# Reading a nanobody interface, one change at a time

The target is an LprI-like (lysozyme inhibitor) N-terminal domain-containing protein from Gammaproteobacteria, possibly just one domain of it. The site is a helical surface with an adjoining loop, offering charged, polar and hydrophobic side chains.

Target sequence: MMLKFVIYSALSFVISLVHASDMKMADNCTMSGSQADMTECAAQQHHKQKVILNNAFEEVLAIAKSKNQGFGPQIDNIQSSQNAWEQYAEQDCQLLMTWGGSIASMQYHLCMTEHYKQRQKSIQAYICHPALGPCTQ

Starting nanobody: QVQLVESGGGLVQPGGSLRLSCAASGFTFRDYAMNWYRQVPGQGLEWVTSILNNGNTLYADSVKGRFTVSRDNPKSTVSLQMNSLKPEDTGVYYCMAMGERWYTDKHWGQGTQVTVSS

Modelled complex:
């Protein structure tokens, strides 16, 4: 019982929250039809990934706070990194809109979706270092 | 001036139901994704459910099938119907609004206590 609670409190919440975030979102529109239909579908994917990343980030912050280590990534720096990443991602994807045309908004949304997916993976490095043991997700 | 106020928490027996509400003001509600999180005693913050701008919903596996989120844009409210409640659902439930600028445009409510006691 006590050992199960320790394991549960240490890393099991990361696995549960990340698992919920990694589960299929049953909101699948189809990238087909008119340009307006495809743009709306891309926008839904973008907003879905925004929620998924927020979940993963709040979990990362919670785990980082609970570990309370005197080394490795600190809470203030994790938060600053996320803010800088958001600004970069928005500006990077806004460049695609400068080509114009009816696909511009769709391209922006698809670009942002990919940035969110990659960021979800990269933030795990803030709470886990392979040299300190297996990273439980 | 952004304000989120949760209500509807309380004490309920296992298997019972509660309906939480979150009243929002100070922003254009229809433009925000609305989220429910919970703080479980002795544990971190846990995502429960989200409802997107377009009405699409997302659920954590632990609540799927038991909880239903909805929004009323004219009244600037989001609601969480919680059925078949378990002791594991005990916690402080927070409403969170997430705007266009994801990280810098997040707003949290004060929370409402839900206690499921056998």
């Amino acid at each position: 019982m006590m050992l199960k609670f320790v394991i549960y409190s240490a890393l099991s919440f990361v696995i549960s929250l990340v698992h919920a975030s990694d589960m299929k979102m049953a909101d699948n529109c189809t990238m087909s039809g008119s340009q307006a239909d495809m743009t709306e579908c891309a926008a839904q994917q973008h907003h879905k990934q925004k929620v998924i990343l927020n979940n993963a980030f709040e979990e990362v912050l919670a785990i980082a706070k609970s570990k309370n280590q005197g080394f490795g990534p600190q809470i203030d720096n994790i938060q600053s990194s996320q803010n800088a990443w958001e600004q970069y991602a928005e500006q990077d994807c806004q460049l695609l809109m400068t080509w114009g045309g009816s696909i511009a908004s769709m391209q922006y949304h698809l670009c942002m979706t990919e940035h969110y997916k990659q960021r979800q993976k990269s933030i795990q490095a803030y709470i886990c270092h392979p040299a300190l043991g297996p990273c439980t997700q | 001036q952004v304000q989120l106020v949760e209500s509807g928490g309380g004490l309920v027996q296992p298997g019972g139901s509660l309906r939480l509400s979150c009243a929002a003001s100070g922003f254009t509600f229809r433009d925000y994704a609305m989220n429910w999180y919970r703080q479980v005693p002795g544990q971190g913050l846990e995502w429960v459910t989200s409802i997107l701008n377009n009405g699409n919903t997302l659920y954590a596996d632990s609540v799927k099938g038991r909880f239903t989120v909805s929004r009323d844009n004219p009244k600037s409210t989001v609601s969480l119907q919680m059925n078949s409640l378990k002791p594991e659902d005990t916690g402080v439930y927070y409403c969170m609004a997430m705007g266009e600028r994801w990280y810098t445009d997040k707003h949290w409510g004060q929370g409402t206590q839900v206690t499921v006691s056998s």

Residues are numbered sequentially along each chain, without an antibody scheme. All structures and binding effects here are computed, not measured.

## Candidate 1: Glu100Met + Trp102Pro

Q: The starting nanobody has no reliable pose, so these CDR3 residues have no known partners. Is Glu100Met + Trp102Pro neutral for binding?

A: No, it is predicted to be beneficial, and becomes the running best. Pro102 rests against the target's Lys50, which Met100 only grazes. Proline may stiffen the loop, though neither change is tested alone here.

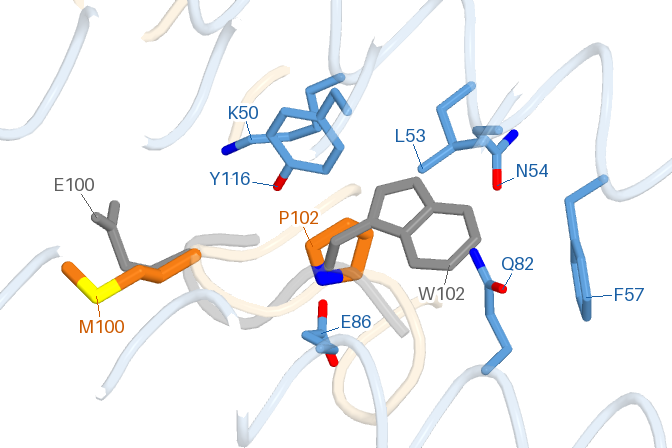
Glu100Met + Trp102Pro near the target's Lys50 and Glu86, with old side chains gray, new ones orange and target residues blue. Here and below, any dashes link polar atoms that lie close in one sampled model; the discussion ignores those that don't recur across predictions.

## Candidate 2: Asn56Ser + Met100Glu

Q: Asn56 in CDR2 brushes the target's Glu40 and Gln44, and Met100 brushes its Lys50. What happens to binding with Asn56Ser + Met100Glu?

A: Predicted binding improves, and both changes are kept. In a shifted pose, Ser56 hydrogen-bonds to Glu40 and Gln44, and Glu100's backbone to Lys50. The binder's Arg101 gains a salt bridge with the target's Glu90. These polar links may outweigh those lost elsewhere.

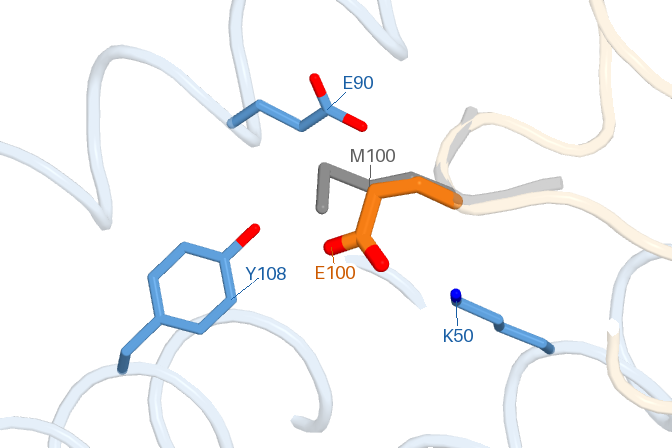
Met100Glu with the target's Lys50, Glu90 and Tyr108.

## Candidate 3: Pro102Gly

Q: Pro102 lies against the target's Lys50. Is the Pro102Gly variant a stronger or weaker binder than the running best?

A: Much weaker, by prediction, so proline stays. The model can no longer place the binder reliably. Glycine removes both the ring's contact surface and its backbone restraint, probably leaving CDR3 too floppy.

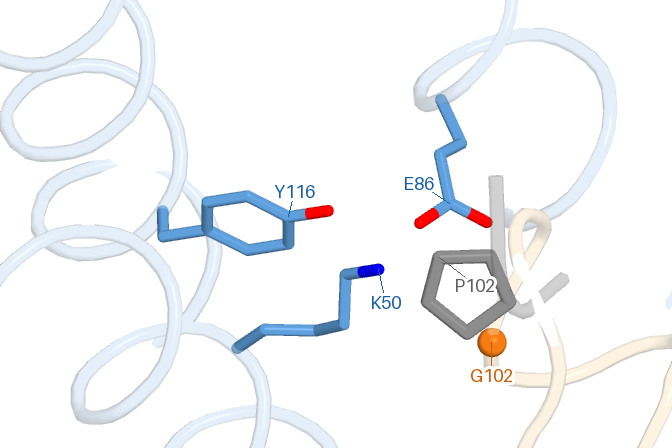
Pro102Gly with the target's Lys50, Glu86 and Tyr116.

## Candidate 4: Asn54Thr

Q: The binder's Asn54, in CDR2, hydrogen-bonds to the target's Glu40. Does Asn54Thr help, hurt or do neither?

A: It helps predicted binding and is carried forward. Threonine keeps the bond and also nestles against Glu40, plausibly through its methyl group. The pose shifts, bringing the binder's Asn35 and Leu58 onto the target's His47.

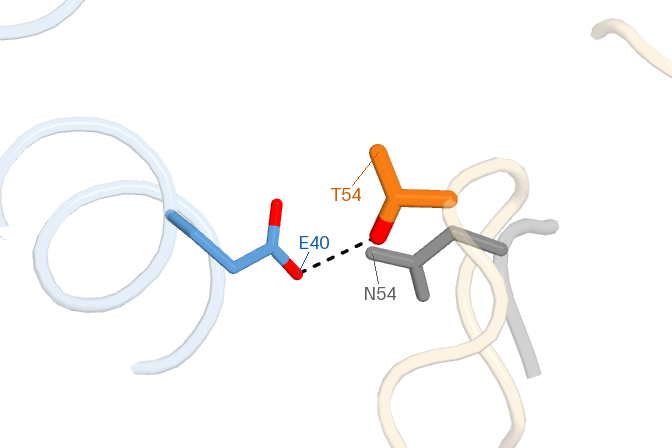
Asn54Thr with the target's Glu40.

## Candidate 5: Tyr103Val

Q: Tyr103 in CDR3 contacts the target's Leu53, Asn54, Phe57, Gln82, Trp85 and Glu86. It hydrogen-bonds to the backbone of Leu53 and Asn54, and through its own backbone to Glu86. Does Tyr103Val make a better binder?

A: No, it is predicted to be about the same, and tyrosine stays. Valine touches Gln82, Asn83 and Glu86 and retains the backbone bond to Glu86. That bond may matter more than the ring, but the contacts do not fully explain the tolerance.

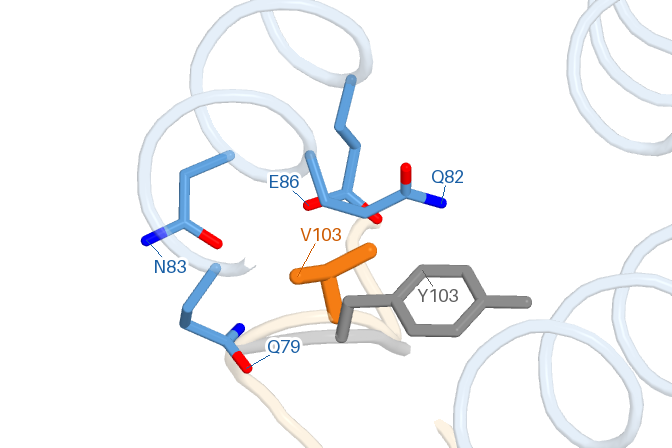
Overlay of Tyr103Val with the target's Gln79, Gln82, Asn83 and Glu86.

## Candidate 6: Glu100Met

Q: Glu100 now forms a salt bridge with the target's Lys50 and a hydrogen bond with Tyr108, while sitting near the like-charged Glu90. Is the Glu100Met variant going to bind worse?

A: No, about equally in the model, so glutamate remains. Methionine leans on Glu90, and the binder's Arg101 loses its salt bridge there. Relief from repulsion may offset the lost bonds. This also hints that Ser56 drove candidate 2's gain.

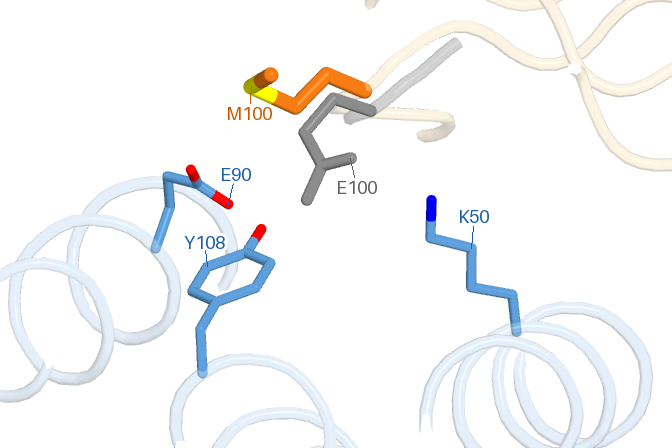
Overlay of Glu100Met with the target's Lys50, Glu90 and Tyr108.

## Candidate 7: Leu52Ile + Leu58Ser

Q: In CDR2, Leu52 covers the target's Ala43, Gln44 and His47, and Leu58 covers Gln44, His47 and Lys48. Is Leu52Ile + Leu58Ser a neutral change?

A: No, it is predicted to be highly detrimental and is dropped. Ile52 holds only His47, while Ser58 meets the target's Met25 instead. Thinner hydrophobic cover on the helix is the likely cause, though the blame cannot be divided.

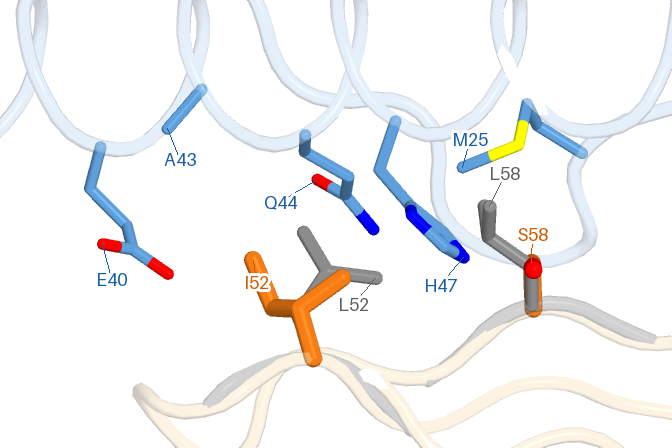
Overlay of Leu52Ile + Leu58Ser with the target's Met25, Ala43, Gln44 and His47.

## Candidate 8: Asn35Arg + Tyr103Lys

Q: Asn35 in CDR1 hydrogen-bonds to the target's His47, and Tyr103 sits among its Leu53, Phe57 and Trp85. What does Asn35Arg + Tyr103Lys do to binding?

A: Predicted binding deteriorates sharply, and neither change is kept. No dependable pose emerges. Arginine may crowd His47, or lysine's charge may suit a partly hydrophobic pocket poorly.

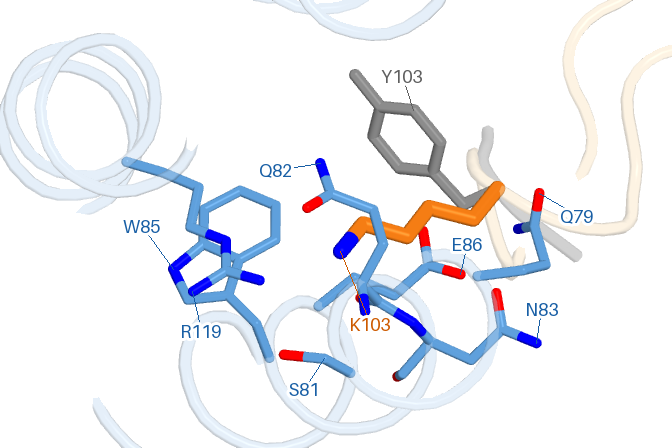
Overlay of Tyr103Lys with the target's Gln82, Asn83, Trp85 and Glu86.

## Candidate 9: Leu58Ala

Q: Leu58 spans the target's Gln44, His47 and Lys48. Is the Leu58Ala variant stronger or weaker than the running best?

A: Far weaker in the prediction, so leucine stays. Alanine makes no lasting contact, the pose moves, and the binder's Asn35 loses its bond to His47. Leucine's bulk seems to seat the binder, which could also account for candidate 7.

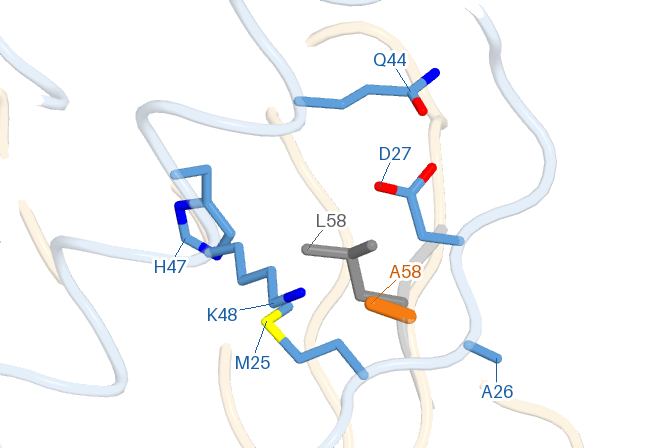
Leu58Ala with the target's Gln44, His47 and Lys48.

## Candidate 10: Ser56Glu + Thr57Glu

Q: In CDR2, Ser56 hydrogen-bonds to the target's Glu40 and touches Gln44, while Thr57 skims Asp27. How would you rate Ser56Glu + Thr57Glu: helpful, harmful or neutral?

A: It hurts predicted binding and is set aside. Glu56 finds a salt bridge with the target's Lys48, but Glu57 has no stable partner. The pose shifts, breaking bonds from the binder's Asn35 and Ser50 to His47. Repulsion from Glu40 and Asp27 may be responsible.

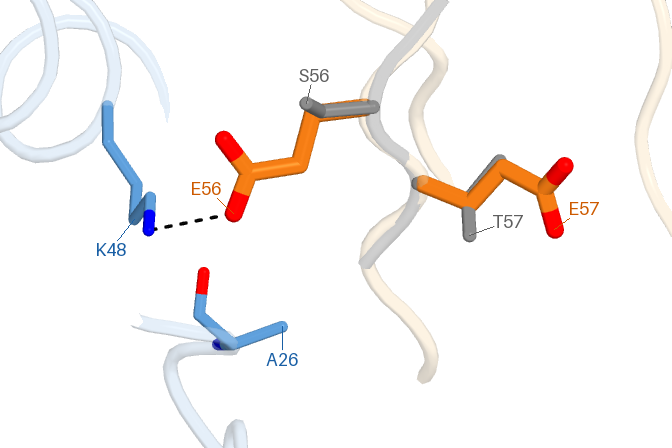
Overlay of Ser56Glu + Thr57Glu with the target's Ala26 and Lys48.

## Candidate 11: Arg101Trp + Lys106Ser

Q: In CDR3, Arg101 lies along the target's Glu86 and forms a salt bridge with Glu90. Lys106 bonds to the target's Asn54 and pairs with Glu58. Does Arg101Trp + Lys106Ser improve the binder?

A: No, the model makes it much worse, and the running best stands. Trp101 touches Glu90 and Gln94, Ser106 loses hold of the target, and the pose shifts. Tryptophan's bulk or the missing lysine could be to blame.

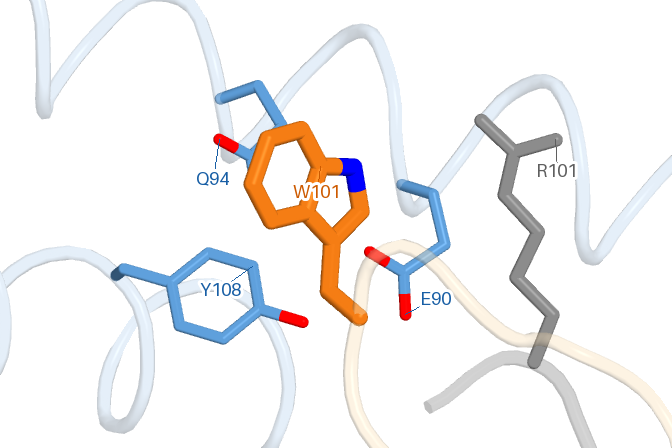
Overlay of Arg101Trp with the target's Glu90, Gln94 and Tyr108.

## Candidate 12: Arg101Leu

Q: Arg101 touches the target's Glu86 and Glu90, pairing its charge with the latter. Will the Arg101Leu variant bind worse?

A: No, it is predicted to bind better and becomes the running best. Leucine lies against both glutamates without a salt bridge. It may cover their hydrocarbon stems at a lower cost in lost flexibility and displaced water.

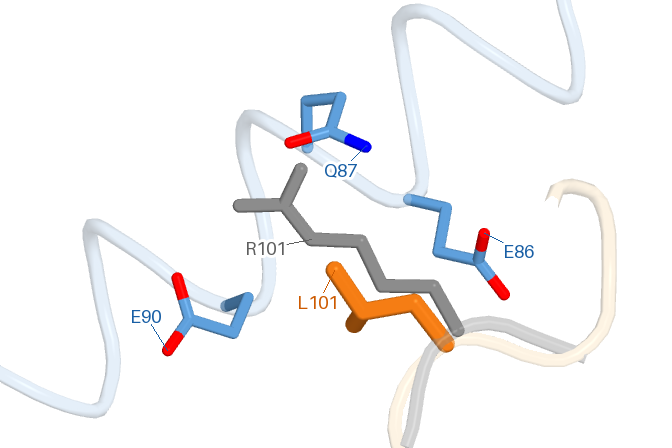
Overlay of Arg101Leu with the target's Glu86, Gln87 and Glu90.

## Candidate 13: Ser50Val + Tyr103Phe

Q: Ser50 in CDR2 hydrogen-bonds to the target's His47, and Tyr103 to the backbone of its Leu53 and Asn54. Is Ser50Val + Tyr103Phe neutral?

A: No, the computed effect is strongly detrimental, and both are discarded. Phe103 occupies the same pocket without those bonds. Val50 only grazes the target's Val51, and as the pose moves, the binder's Asn35 also releases His47. Since valine was tolerated at 103, suspicion falls on position 50, without proof.

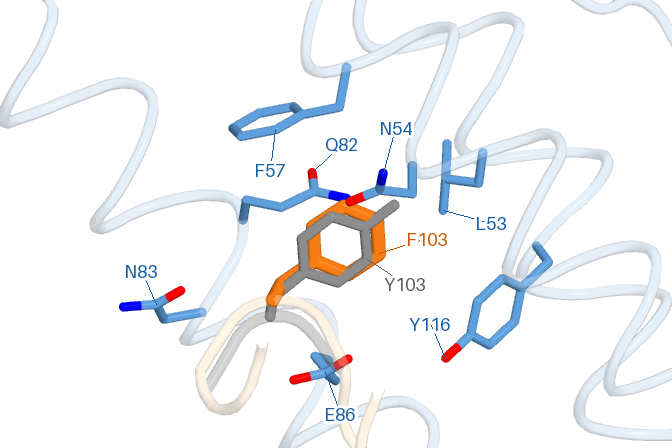
Tyr103Phe with the target's Leu53, Asn54, Phe57 and Glu86.

## Candidate 14: Thr54Gly + Pro102Ser

Q: Thr54 bonds to the target's Glu40, and Pro102 rests on its Lys50. What happens to binding with Thr54Gly + Pro102Ser?

A: Predicted binding falls steeply, so neither is adopted. Ser102 hydrogen-bonds to the target's Glu86, but Gly54 has no lasting contact, and the binder's Leu52 and Ser56 slip off Gln44. Both loops probably loosen, echoing the earlier loss of proline.

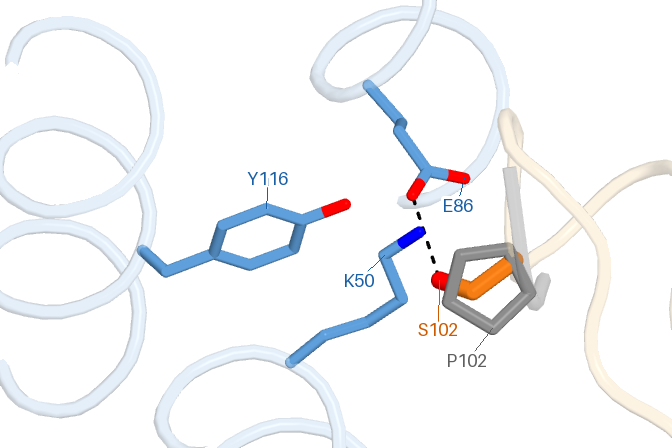
Pro102Ser with the target's Lys50, Glu86 and Tyr116.

## Candidate 15: Tyr59Thr + Leu101Pro

Q: Tyr59 in CDR2 bonds through its backbone to the target's Ala26 and Asp27, and Leu101 covers Glu86 and Glu90. Is the Tyr59Thr + Leu101Pro variant stronger or weaker?

A: Much weaker, as modelled, and it is not kept. Thr59 only skims its partners, and Pro101 moves to the target's Tyr108. In the shifted pose, the binder's Asp61 and Lys64 lose contacts with the target's Lys24 and Ala26. Either change might have pulled the binder off that loop.

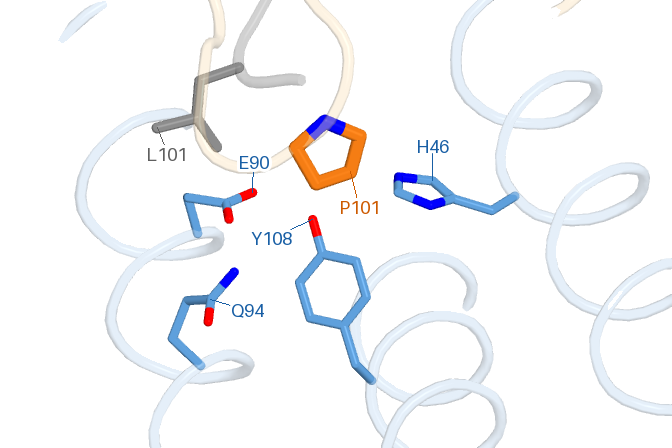
Overlay of Leu101Pro with the target's His46, Glu90, Gln94 and Tyr108.

## What this target wants

The overall best is candidate 12, carrying Asn54Thr + Asn56Ser + Trp102Pro + Arg101Leu. It is predicted to bind far better than the start, with a confidently modelled interface.

Final nanobody: QVQLVESGGGLVQPGGSLRLSCAASGFTFRDYAMNWYRQVPGQGLEWVTSILNTGSTLYADSVKGRFTVSRDNPKSTVSLQMNSLKPEDTGVYYCMAMGELPYTDKHWGQGTQVTVSS

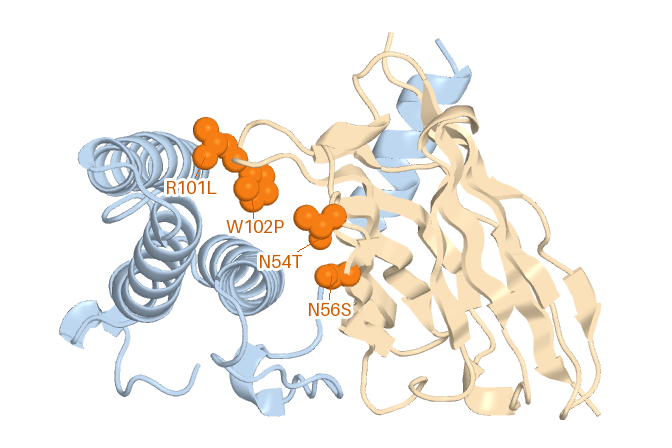
The final complex, with the target pale blue, the binder pale orange and side chains that differ from the start as orange spheres.

Around the target's His47, the predictions favor leucines at binder positions 52 and 58, with the small polar Asn35 and Ser50 supplying hydrogen bonds. Of these, only Leu58 was tested alone. Beside the target's Glu40, they favor short hydroxyl side chains, Thr54 and Ser56. The binder's Tyr59, Asp61 and Lys64 hold the target's loop from Lys24 to Asp27, partly through backbone bonds.

In CDR3, they favor rigid Pro102 against the target's Lys50, and Leu101 over arginine against Glu86 and Glu90. Position 100 accepts glutamate or methionine, and 103 accepts tyrosine or valine.

The predictions argue against shrinking Leu58 or making position 102 flexible. Less certainly, since these changes came in pairs, they discourage acids at 56 and 57, tryptophan or proline at 101, losing Lys106, and disturbing the bonds to His47.